The target was elongation factor 1-beta from Sulfolobales: MTDVLVVLKVFPDSDEVNLDNLYTDISSKLPKEYKIIRKETEPIAFGLNALILYVQMPEQTEGGTDNLEEVVNNIQGVSHAEVVGITRLGF

The starting design was an 87-residue minibinder: MSIERKLFEAVEEDNLDETYEILKQYDEEVAKKLVDFLKRHEGSSMFRLFKILMKRLIKRVEKRPEGEGPTKEELQDTLDFLRKEAQ

The binder lay against the target's strands and adjoining loops, using its fourth and fifth helices. The site offered hydrophobic side chains in Phe11, Ile44, Leu48 and the loop residue Phe46. Its polar parts included an acidic loop from Asp13 to Glu16 and the strand residues Lys9, Glu42, Ser79, His80 and Glu82. All structures and binding effects described here were computed, and none was measured.

The first variant, L49I/D77K, gave a predicted gain in affinity over the starting design. On helix 4, Ile49 rested against the target's Phe11, as leucine had. On helix 5, Asp77 had made no lasting contact, whereas Lys77 reached the target's Ala45. That added packing may have helped, although neither mutation was tested alone. This variant became the parent sequence, the best design so far and the basis for the next comparison.

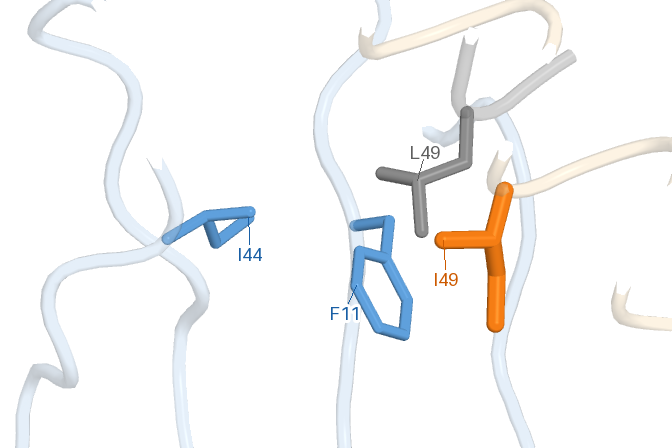
L49I is shown near target Phe11 and Ile44, with the old side chain gray, the new one orange and target residues blue. Only one of the repeated predictions is pictured each time, with dashes for its possible hydrogen bonds; the text counts only contacts that most of the models share.

With R48K/R56E/K77H, predicted affinity rose again, and all three mutations were carried forward. On helix 4, Lys48 still touched the target's His80 but lacked the arginine's hydrogen bond to it. Arg56 had formed a salt bridge with target Asp15 and a hydrogen bond to the Phe46 backbone. Glu56 instead lay against target Ser14, Asp15 and Leu48 and hydrogen-bonded to the Asp15 backbone, despite the nearby like charge. The binder's Arg60 now bonded to the Phe46 backbone, while His77 kept the Ala45 contact and bonded to the backbone of target Ile44. No single mutation could be given the credit.

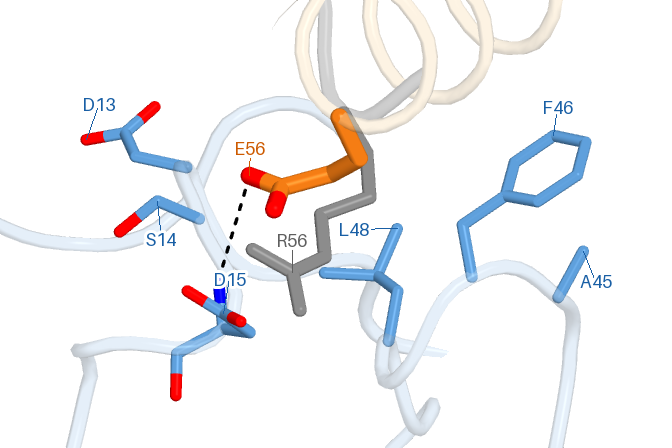
R56E is shown with target Asp13, Ser14, Asp15, Phe46 and Leu48.

E85R brought a predicted loss and was dropped. Glu85, on helix 5, had paired with the target's Lys9 while sitting close to the like charge of Glu42. Arginine paired with target Glu82 instead, which apparently did not make up for losing Lys9.

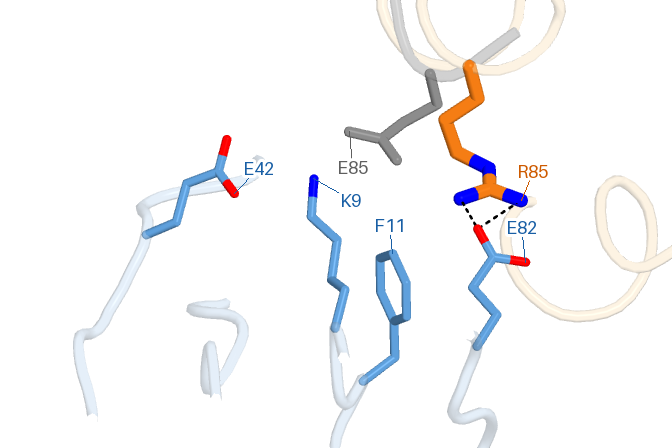
E85R is shown among target Lys9, Phe11, Glu42 and Glu82.

Predicted affinity also fell with L53F, so leucine stayed. On helix 4, Leu53 had touched the target's Ile44 and Phe46, and phenylalanine reached Ala45 as well. The contacts alone did not explain the loss, though a rigid ring may have fitted this space less comfortably.

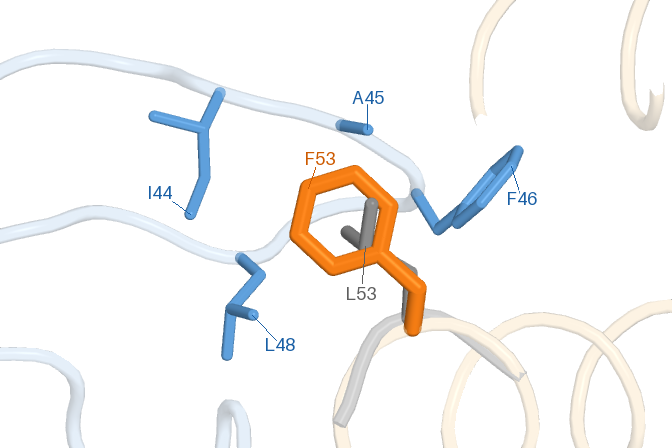
L53F is shown beside target Ile44, Ala45, Phe46 and Leu48.

F81I produced a predicted gain and entered the parent sequence. Phe81, on helix 5, had spanned the target's Phe11 and Ile44, whereas isoleucine touched only Ile44. Other binder residues adjusted: Glu85 settled against Phe11, His77 left Ile44 and Ala45 for Phe46, and Leu53 lost its contact with Ile44. The smaller side chain may have let the helix seat better.

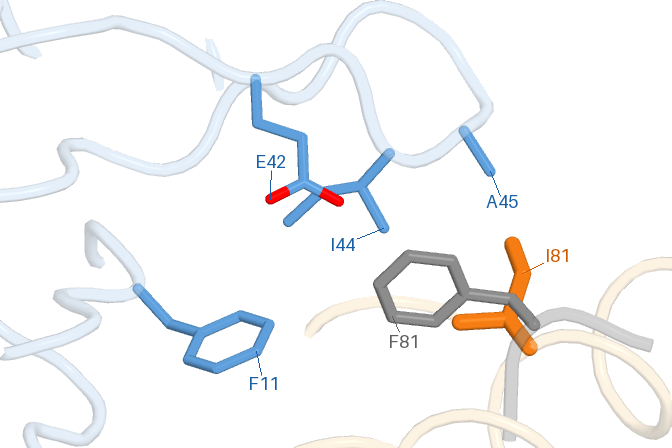
F81I is shown with target Phe11, Glu42, Ile44 and Ala45.

E85S caused a large predicted loss and was discarded. Glu85 had bridged to the target's Lys9 and leaned on Phe11, but the short serine held no stable contact. The binder's Lys84 also lost its salt bridge to target Glu42. Together with E85R, this suggested that the position needed both reach and negative charge.

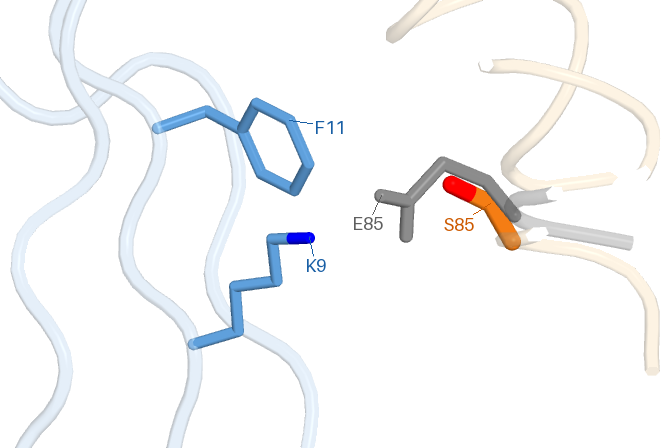
E85S is shown near target Lys9 and Phe11.

For K48F, predicted affinity fell, and lysine was retained. Both side chains lay against the target's His80, but elsewhere the binder lost the hydrogen bond from Arg60 to target Phe46 and the packing of Glu85 on target Phe11. Replacing a flexible chain with a ring may have shifted the binder enough to disturb distant contacts.

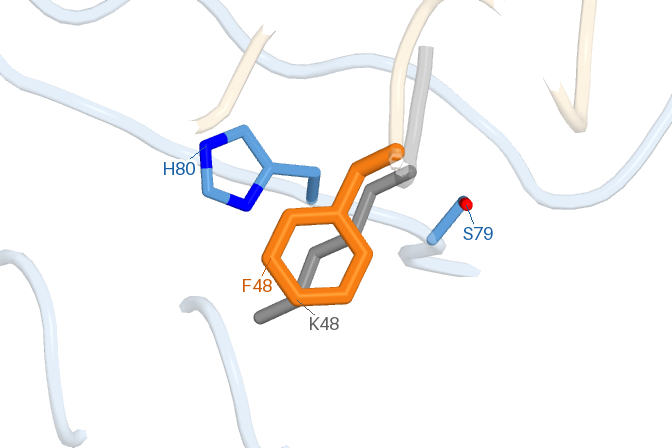
K48F is shown beside target Ser79 and His80.

I49W made predicted affinity fall steeply and was rejected. Ile49 had rested on the target's Phe11, whereas the tryptophan variant could not be placed reliably on the target. The bulky indole was plausibly too large, but there were no dependable contacts to confirm this.

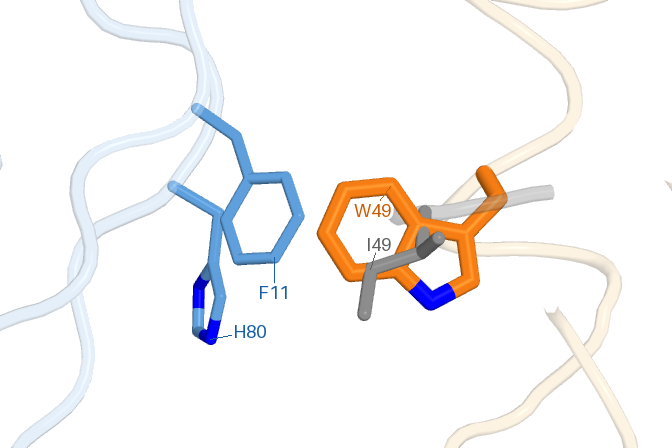
I49W is shown with target Phe11 and His80.

K84R left predicted affinity essentially unchanged, so the parent sequence stood. Either residue at this helix 5 position formed a salt bridge with the target's Glu42. Arginine also came near the positive charge of target Lys9, with no evident net cost.

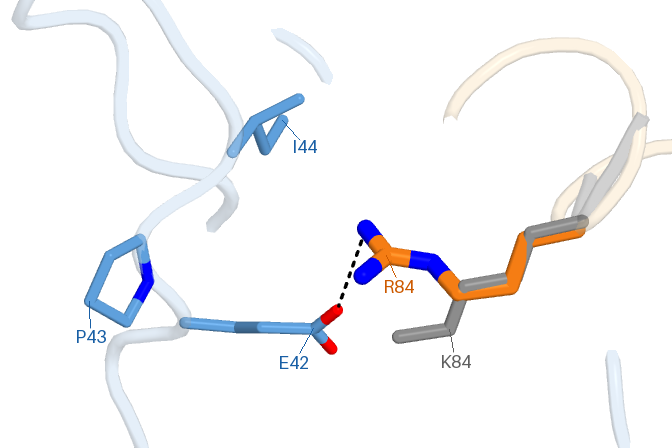
K84R is shown alongside target Glu42, Pro43 and Ile44.

E56K led to a large predicted loss, and glutamate was kept. Lysine formed a salt bridge with the target's Asp15 and touched Phe46, but gave up the hydrogen bond to the Asp15 backbone and the packing against Ser14 and Leu48. The binder's Arg60 also lost its bond to the Phe46 backbone. Glutamate can accept a hydrogen bond from a backbone amide and lysine cannot, so fitting the loop probably mattered more here than complementing its charge.

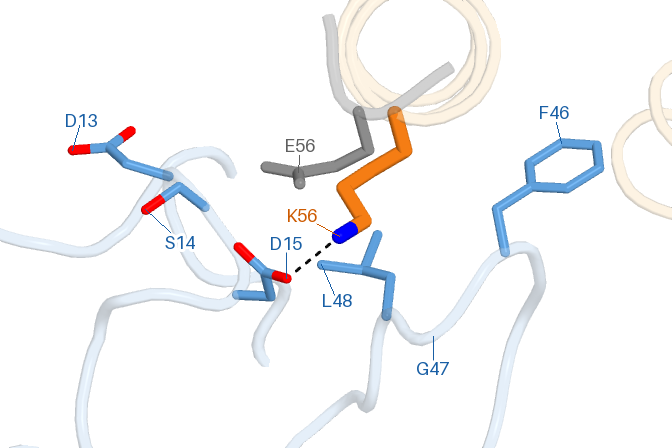
E56K is shown among target Asp13, Ser14, Asp15, Phe46, Gly47 and Leu48.

Predicted affinity rose with S45Y, which joined the parent sequence. Ser45, on helix 4, had touched the target's His80 and hydrogen-bonded to Glu82. Tyrosine lost that bond but packed against both residues, suggesting that the broad face of its ring was worth more than the serine's polar contact.

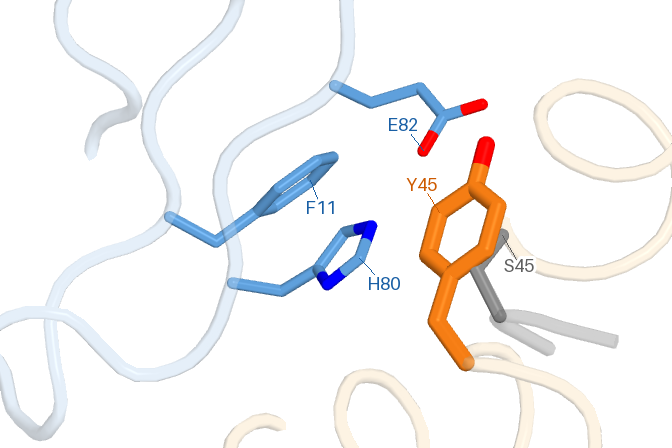
S45Y is shown near target Phe11, His80 and Glu82.

D27N/Y45S gave a predicted loss and was set aside. Binder position 27 lay in a loop and had no persistent contact with the target as either residue. Ser45 kept target His80 but lost the tyrosine's packing on Glu82. Given the preceding variant, the return to serine was the likelier cause.

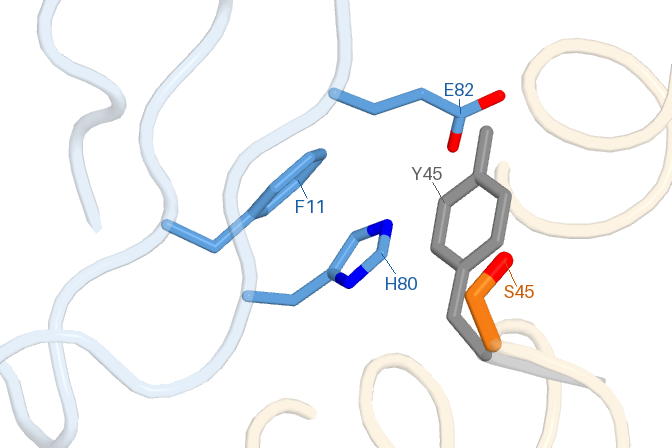
Y45S is shown with target Phe11, His80 and Glu82.

With I52T, predicted affinity fell sharply, and isoleucine remained. From helix 4, Ile52 had nestled among the target's Phe11, Asp13, Leu48 and Ser79. Threonine kept Asp13 and Leu48 and hydrogen-bonded to Ser79, but no longer reached Phe11, and the binder's Lys48 came away from target His80. A hydroxyl must shed water to enter an interface, so the new bond was probably poor compensation for the lost hydrophobic packing.

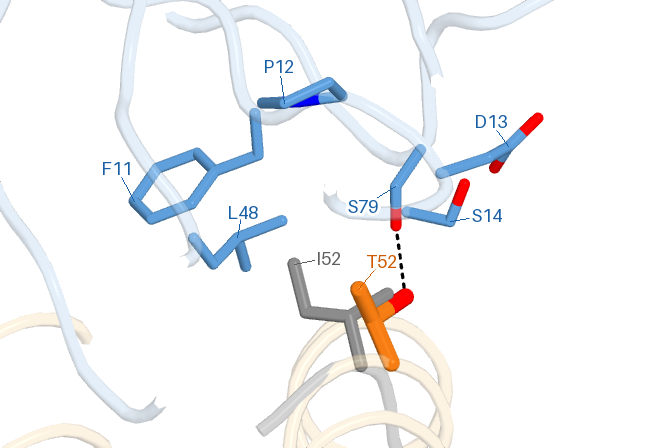
I52T is shown among target Phe11, Asp13, Leu48 and Ser79.

Y45I/T78S resulted in a large predicted loss, and neither mutation was kept. Like serine, Ile45 packed against the target's His80 but not Glu82. On helix 5, both threonine and serine at position 78 only grazed target Phe46. The binder's Ile52 also lost contact with target Asp13. Removing the tyrosine probably contributed, but a cost from T78S could not be excluded.

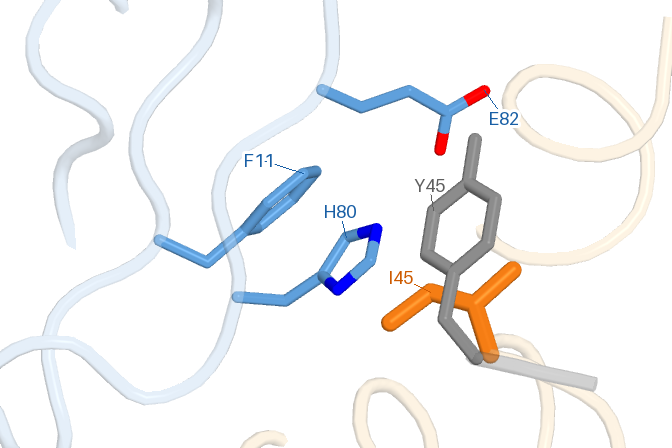
Y45I is shown beside target Phe11, His80 and Glu82.

L53Y carried a large predicted loss, leaving the parent sequence as it was. Leu53 had lain against the target's Phe46, while the tyrosine variant yielded no trustworthy bound arrangement. Read alongside L53F, this suggested that aromatic rings fitted poorly here, with the hydroxyl perhaps adding to the cost.

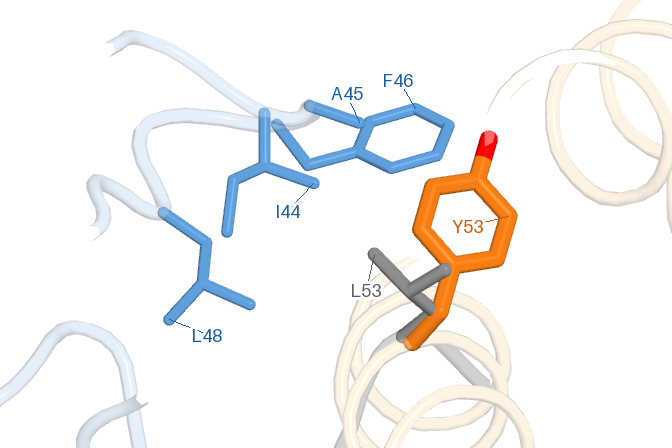
L53Y is shown with target Ile44, Ala45, Phe46 and Leu48.

R60Q made no appreciable difference to predicted affinity and was not adopted. At this helix 4 position, glutamine reproduced both the arginine's packing on target Phe46 and its hydrogen bond to that residue's backbone, so the positive charge seemed dispensable. New contacts from binder Lys59 to target Glu16 and from binder Ile81 to target Ala45 brought no net benefit.

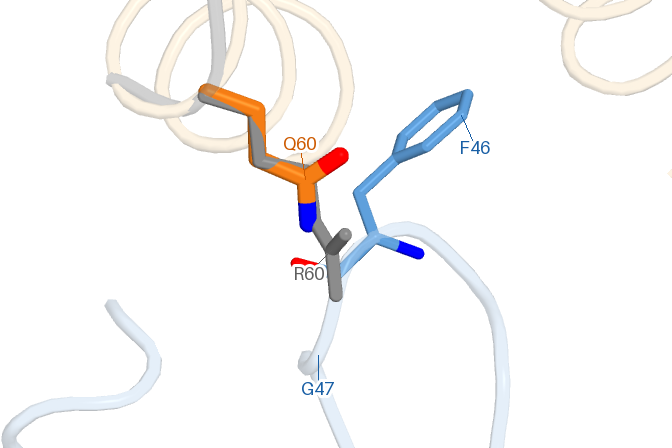
R60Q is shown next to target Phe46 and Gly47.

The best design carried S45Y/R48K/L49I/R56E/D77H/F81I, with a confidently modelled interface and a large predicted gain over the start. Its sequence was: MSIERKLFEAVEEDNLDETYEILKQYDEEVAKKLVDFLKRHEGSYMFKIFKILMKELIKRVEKRPEGEGPTKEELQHTLDILRKEAQ

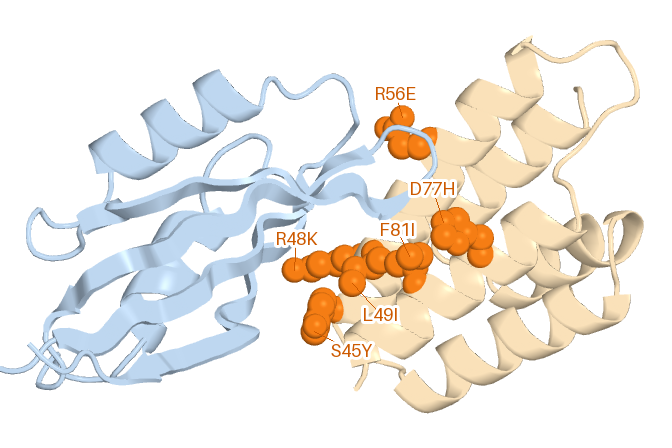
The whole final complex is shown with the target pale blue, the binder pale orange and the side chains that differ from the start as orange spheres.

Overall, the predictions favored medium-sized aliphatic side chains on the target's hydrophobic surface: binder Ile49 and Ile52 against Phe11, Leu53 against Phe46, and Ile81 against Ile44. The binder's Leu57, Glu74 and His77 also surrounded Phe46, though none was tested alone. Around this core, the favored binder residues were a tyrosine at 45 to cover target His80 and Glu82, a glutamate at 56 to engage the Asp15 backbone, and a glutamate at 85 to pair with Lys9. Binder position 60 accepted either arginine or glutamine as a hydrogen-bond donor, and position 84 either lysine or arginine opposite target Glu42.

The predictions disfavored aromatic rings at binder positions 48, 49, 53 and 81, a small polar residue at 52 or 85, and a smaller replacement for Tyr45. They also disfavored positive charge at 56 or 85, even though it made a salt bridge with the target at each position.